User: What are the target and the starting design, and how do they fit together?

The target, a bacterial cytosolic protein or one domain of it: MDHANIGDFTRNPRTGEISKMSGGGHGQDNIDFLEQNGIEYNIELTYPNGVRVGNVPGHKSKGKRTGTGQAWFPETWTKEDIRKSGEYVANMPDHVNVADGVTIFGEYNGVRVGVIKTNGEIGTIFPDDMMQP

The starting nanobody, numbered sequentially: QVQLVESGGRLVQTGGSLRLSCAASGDTPPIIGDGWFRQAPGKEREFVAAIDLATGRTYYADSVAGRFTISRDNAKNTVALQMNSLKPEDTAIYYCAAKVRPPGGGSQLYWGQGTQVTVSS

Predicted starting complex, target first:
């Protein structure tokens, strides 16, 4: 599964059933997958540009279980839109030499997008949870 | 842990002004952004204003643009929201939020407990 779009999940090793969301999952395909598998999620805030912020109570990471720890791109953004946004932000002149693990931000198609590089390449793509235009 | 405390919420008449303040305390990783959000009874929490501390850029919801101003006093570690030309639809609990950079990278968002603003006709 694409980390930034649909996200990562653990599985029960005995049954093979989806267990916990464990990372990523910032696209509408994540929400669709959560609903298909009966996994609870909550939207606490929707920005005018369509970015949604909330939580996933069953998430493996404690900080994502309540409040506003999880953010999703606008419903209309496809996997390709997410990928292009990350490439745009990572390739901005001010960001080309930024080290791995440092969060960089840019605006793409009206959304403020965060990127974290891993091994010199795009590792994580997510929408800003506070500062949306 | 960051602790945020809002103050200044009260009853005001339509057309009035009010200044909210939010003080951050505790062991604070560097704050990289501040925001104000609000929630009226029976409604979703909505964005009001934010400031990016790296650039100084401010962001406002369309419903408050031109009437509200966010500002930050780094020396006092406080963020303020100046609210002018208040309308009954501005009635809500107002929450401040701080976006911090924890050790190991990324970011984390902290919330205050809220302060009530009521705008009467």

Reply: All structures and outcomes here are model predictions, plausible but unmeasured. In CDR2, Asp52 and Arg57 form salt bridges with target Arg112 and Glu107, while Tyr59 lies against target Met131, Gln132 and Pro133. In CDR3, Lys99 pairs with target Asp128 and Asp129, and Leu109 rests on target Asp129 and Met130. Framework Phe37, Phe47 and Trp111 meet target Leu45, Tyr47 and Thr68, respectively.

User: What about Asp34→Leu in CDR1, with Gly104→Leu and Ser107→Thr in CDR3? Asp34 grazes target Met130; the others have no steady partner.

Reply: This variant ranks higher and becomes the running best. Thr107 brushes target Thr103, Phe105, Phe126 and Asp129, and framework Glu44 gains hydrogen bonds to target Thr46. Leucine may suit the greasy Met130 better than a charge does, but no change is isolated.

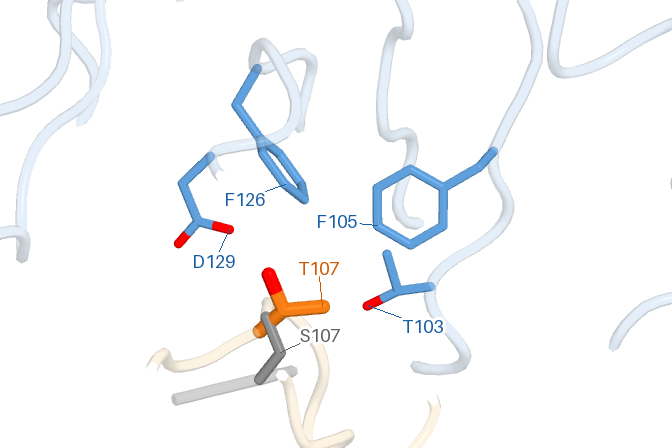
Ser107→Thr near target Phe105, Phe126 and Asp129, with the old side chain gray, the new orange and the target blue. Only one of the repeated predictions is pictured each time, with dashes for its possible hydrogen bonds; the discussion ignores those that don't recur across predictions.

User: Next are Ile51→Leu and Tyr59→Trp in CDR2, plus Gly105→Arg in CDR3. Ile51 skims target Met131, Tyr59 rests on it, and Gly105 brushes target Gly101, Thr103 and Ile116.

Reply: Predicted affinity falls sharply. The model cannot place the binder reliably, so contacts offer no explanation.

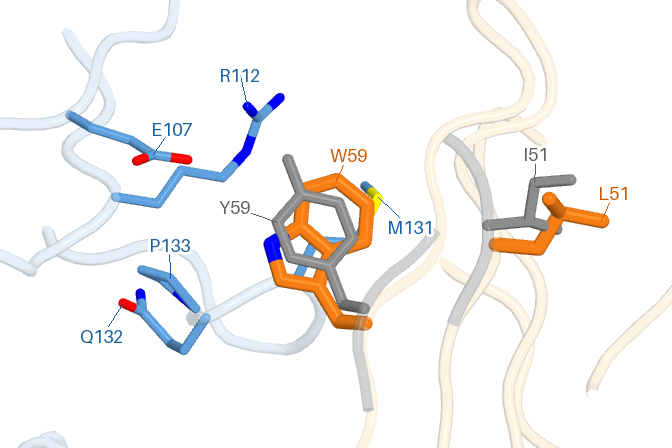
Tyr59→Trp and Ile51→Leu, with target Arg112 and Met131.

User: And Lys99→Leu, Pro102→Leu and Gly105→Asp, all in CDR3? Lys99 has its aspartate pairings and touches target Met130 and Met131, Pro102 is free, and Gly105 makes those light contacts.

Reply: The ranking is essentially unchanged, and the running best stays. Leu99 keeps only Met130, Leu102 finds no partner, and Asp105 lies against target Lys64 with a backbone hydrogen bond. That gain may offset the lost salt bridges.

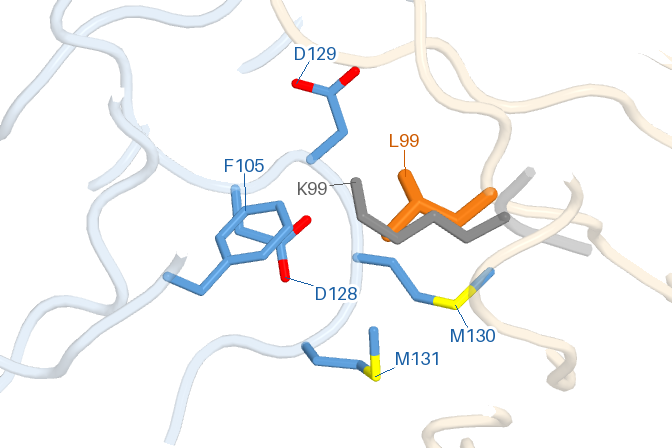
Lys99→Leu beside target Asp128, Asp129 and Met130.

User: What of Leu34→Ser, Ile51→Leu and Arg57→Leu? The first two lightly touch target Met130 and Met131, respectively; Arg57 pairs with target Glu107.

Reply: The calculation disfavors them, and no dependable pose emerges. Leucine cannot form Arg57's salt bridge, which may contribute.

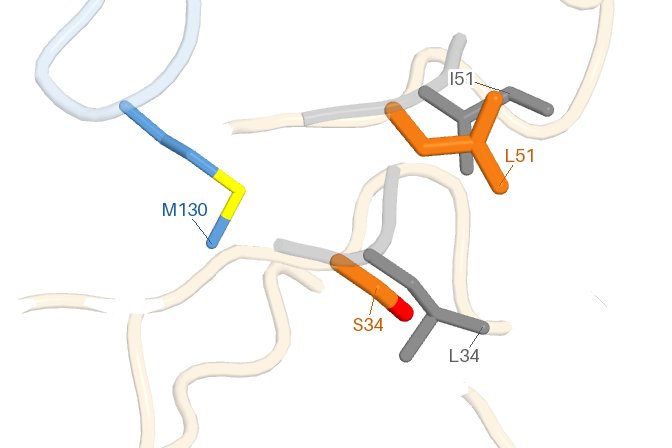
Leu34→Ser and Ile51→Leu, with target Met130.

User: Suppose Gly105→Asp comes with Gln108→Gly in CDR3. Gly105 only skims the target, and Gln108 has no lasting contact.

Reply: The pair comes out ahead in the prediction and joins the running best. Asp105 forms a salt bridge with target Lys64 and a hydrogen bond to target His26, while Gly108's backbone bonds to target Asp129. Binder Thr107 also gains hydrogen bonds to target Lys64 and Gly69. The acid plausibly complements the lysine while glycine lets the loop settle closer.

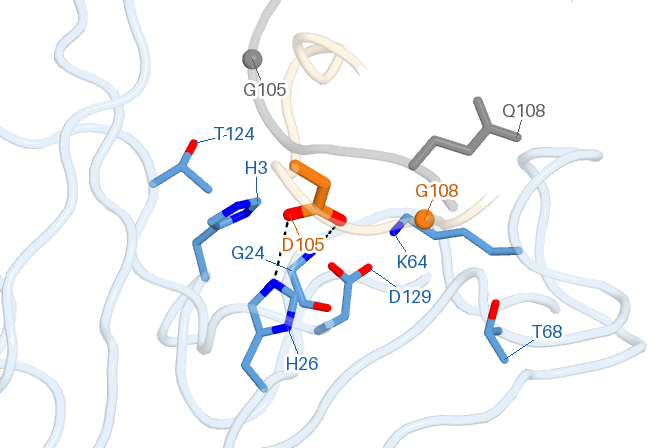
Gly105→Asp and Gln108→Gly near target His26, Lys64 and Asp129, with the old binder laid onto the new pose.

User: How about Ile32→Phe in CDR1, Tyr59→Arg, and Gly106→Thr in CDR3? Ile32 grazes target Phe105 and Gly106 target Phe126. Tyr59 now hydrogen-bonds to target Arg112 and lies against it and Met131.

Reply: This variant ranks far lower. Crowding or charge repulsion is possible, but the pose is too uncertain to tell.

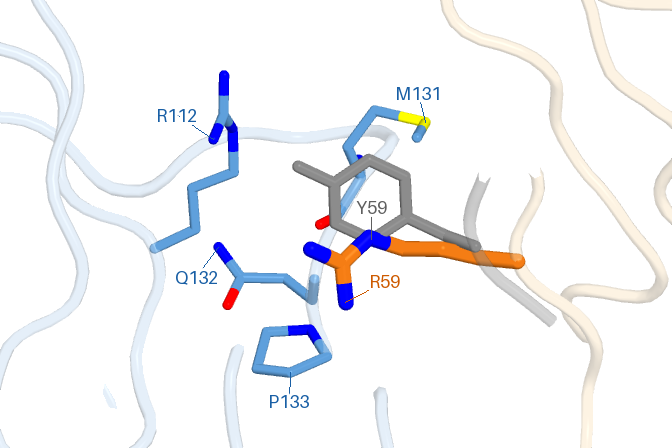
Tyr59→Arg beside target Arg112 and Met131.

User: And Tyr59→Arg with Arg57→Asp and Leu104→Tyr? Tyr59 sits on target Arg112 and Met131, Arg57 pairs with target Glu107, and Leu104's backbone bonds to target Thr124.

Reply: They are computed to be unfavorable. Arg59 takes over the Glu107 salt bridge but sits near the like-charged Arg112. Asp57 merely grazes Met131, and Tyr104 loses the backbone bond. Repulsion and lost bonding probably share the cost.

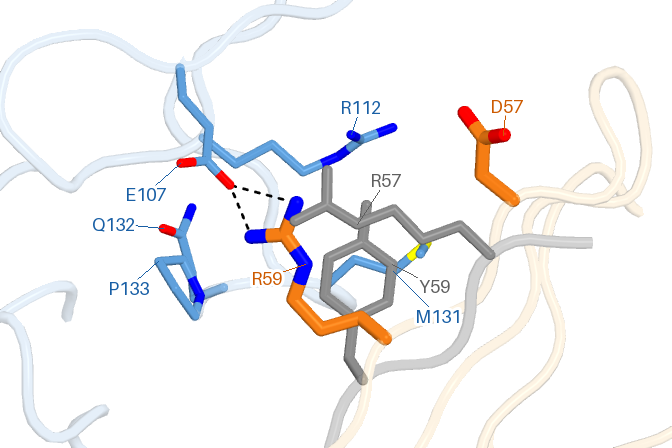
Tyr59→Arg and Arg57→Asp near target Glu107 and Arg112.

User: What follows from Ile32→Leu, Pro102→Leu and Pro103→Gly? The old residues lightly touch target Phe105, Thr103 and Ile116, respectively.

Reply: Predicted affinity rises, and all three carry forward. Leu32 settles on target Thr103, Leu102 meets target Lys64 and Gly69, and Gly103 still skims Ile116. Replacing the prolines may free CDR3 to pack better, apparently outweighing the lost salt bridges from Arg57 to target Glu107 and Lys99 to target Asp129.

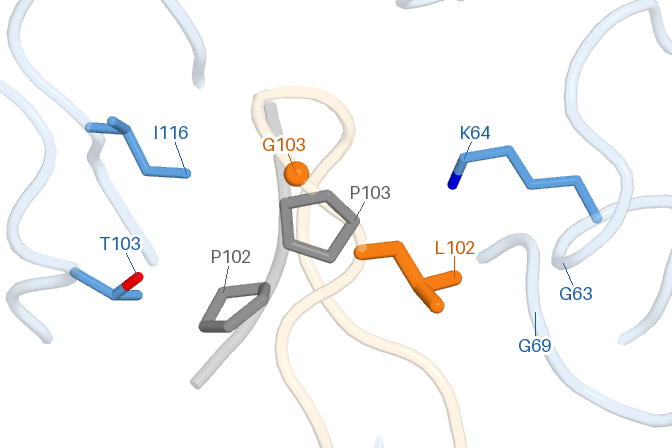
Pro102→Leu and Pro103→Gly near target Lys64, Gly69 and Ile116.

User: What about Arg101→Pro alone? This CDR3 arginine hydrogen-bonds to the backbone of target Gly101.

Reply: The calculation favors it, making it the running best. Pro101 has no steady partner and Leu32 slips off target Thr103, but Arg57 regains target Glu107 and Tyr59 packs against target Arg112. The benefit seems indirect, perhaps from a better-held loop shape.

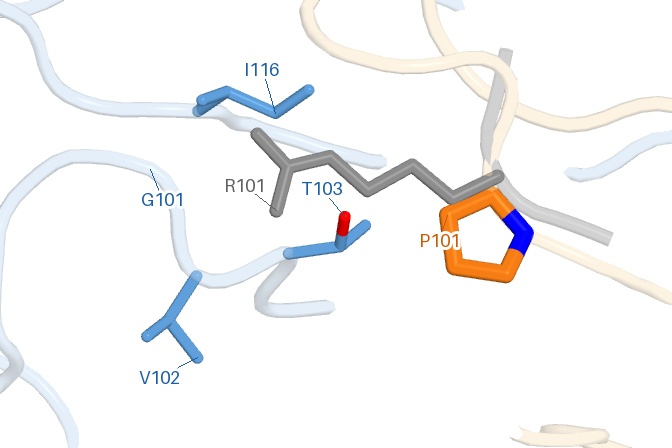
Arg101→Pro near target Gly101 and Thr103.

User: Then Asp52→Gly with Gly106→Leu? Asp52 pairs with target Arg112 and touches Met131; Gly106 skims target Ile116, Thr124 and Phe126.

Reply: The variant comes out far behind, without a trustworthy pose. Losing the salt bridge or crowding position 106 could each be responsible.

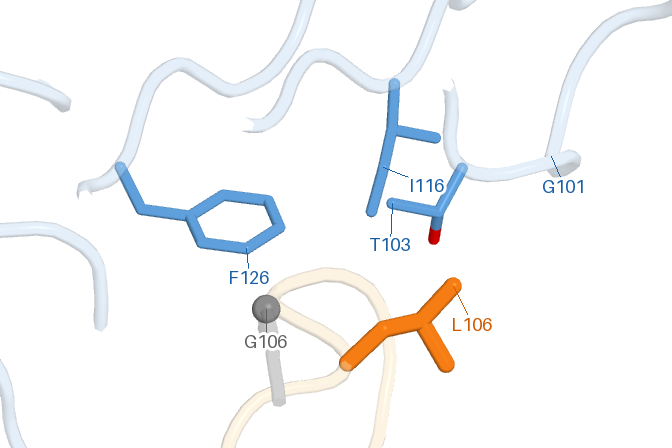
Gly106→Leu near target Ile116 and Phe126.

User: Consider Leu32→Ile and Gly35→Lys in CDR1, with Thr107→Ser. Leu32 brushes target Phe105 and Met131, and Gly35 target Met130. Thr107 rests on target Phe126 and hydrogen-bonds to target Asp129.

Reply: These are strongly disfavored, and the binder's placement is unresolved. Lysine may not fit beside Met130, though that is conjecture.

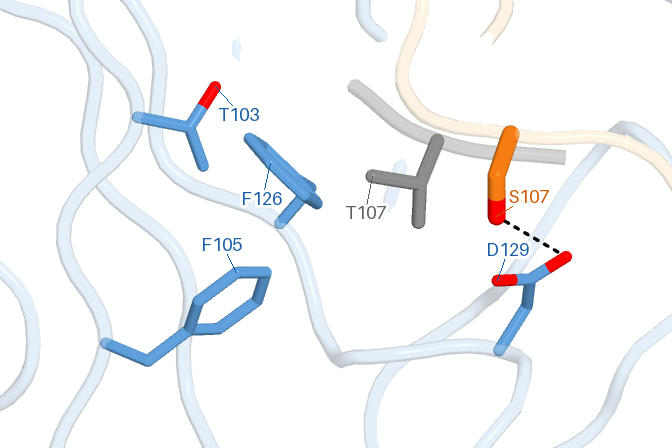
Thr107→Ser beside target Phe126 and Asp129.

User: And Tyr59→Lys with Gly103→Ile? Tyr59 holds target Arg112 and Met131, while Gly103 grazes target Ile116.

Reply: Predicted affinity falls steeply. Lys59 touches only target Pro133, and Ile103 has no steady partner. New hydrogen bonds from Asp105 to target Gly24 and His26 apparently cannot make up for the tyrosine's lost contacts.

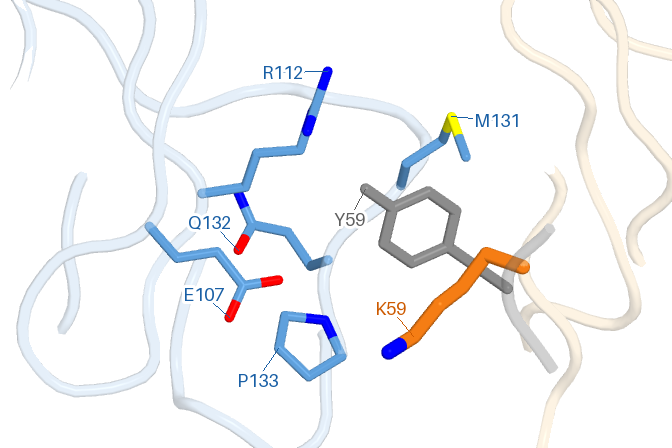
Tyr59→Lys near target Arg112, Met131 and Pro133.

User: What about Asp52→Glu, Tyr59→Ser and Thr107→Ile? The first two engage target Arg112 and Met131, and Thr107 target Phe126 and Asp129.

Reply: Together they rank much lower. Glu52 keeps the salt bridge, but Ser59 loses Arg112, and Ile107 packs without bonding to Asp129. Binder Gly108 and Trp111 lose their hydrogen bonds too, suggesting that extra hydrophobic contact cannot replace this polar network.

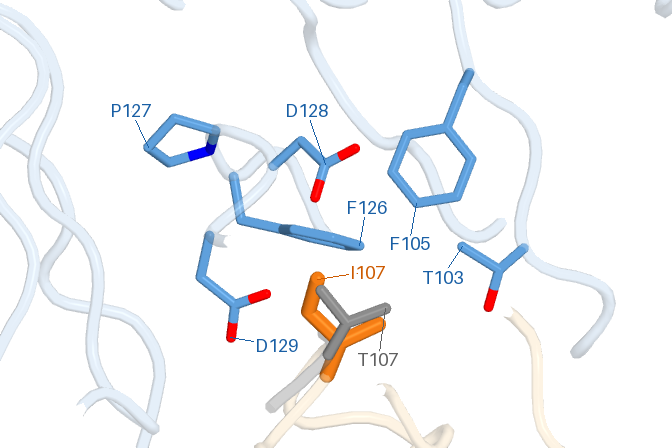
Thr107→Ile among target Phe105, Phe126 and Asp129.

User: How does Leu109→Glu fare? Leu109 lies on target Asp129 and Met130, its backbone bonded to target Thr68.

Reply: It is computed to be highly unfavorable. Glu109 still bonds to Thr68 but brings negative charge beside Asp129, which loses its bond to binder Gly108. With only one change made, repulsion is the likely cause.

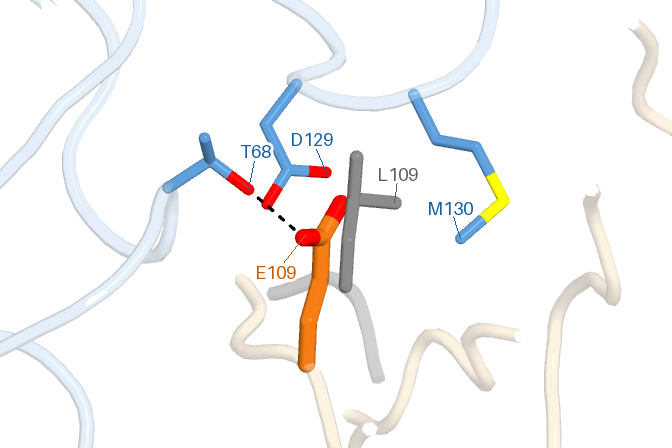
Leu109→Glu beside target Thr68, Asp129 and Met130.

User: And Tyr59→Leu, Gly106→Val and Thr107→Asn? Tyr59 holds target Arg112 and Met131, Gly106 skims target Ile116, Thr124 and Phe126, and Thr107 engages target Phe126 and Asp129.

Reply: This variant falls far behind in the prediction. With no reliable pose, the cause stays open.

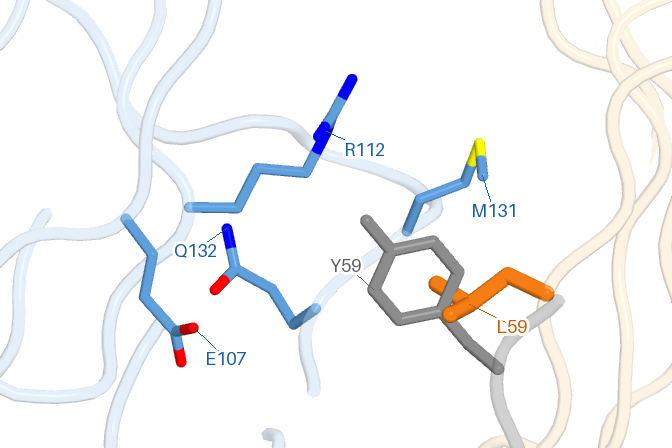
Tyr59→Leu near target Arg112 and Met131.

User: Which design is best overall?

Reply: The one completed by Arg101→Pro. It also carries Leu32, Leu34, Leu102, Gly103, Leu104, Asp105, Thr107 and Gly108, and ranks far higher than the start, with a confidently predicted interface.

Its sequence: QVQLVESGGRLVQTGGSLRLSCAASGDTPPILGLGWFRQAPGKEREFVAAIDLATGRTYYADSVAGRFTISRDNAKNTVALQMNSLKPEDTAIYYCAAKVPLGLDGTGLYWGQGTQVTVSS

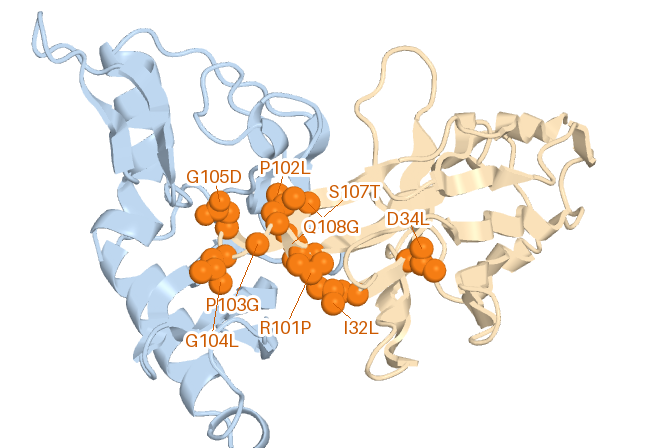
The final complex, target pale blue and binder pale orange, with side chains that differ from the start as orange spheres.

User: What does this target want from a binder?

Reply: The predictions favor matched charges around a hydrophobic center. Binder Asp52, Arg57 and Lys99 pair with target Arg112, Glu107 and Asp128, and Asp105 lies against target Lys64. Target Met130 and Met131 are covered by the binder's nonpolar or aromatic Phe37, Ala50, Tyr59 and Leu109, with Phe47 and Trp111 on target Tyr47 and Thr68.

In CDR3, they favor proline at 101, a small hydroxyl-bearing threonine at 107 and glycine at 108, the latter two bonding to target Asp129. They clearly disfavor an acid at 109. Every variant replacing Tyr59 or enlarging Gly106 also ranks lower, so both look worth keeping, though neither is changed alone.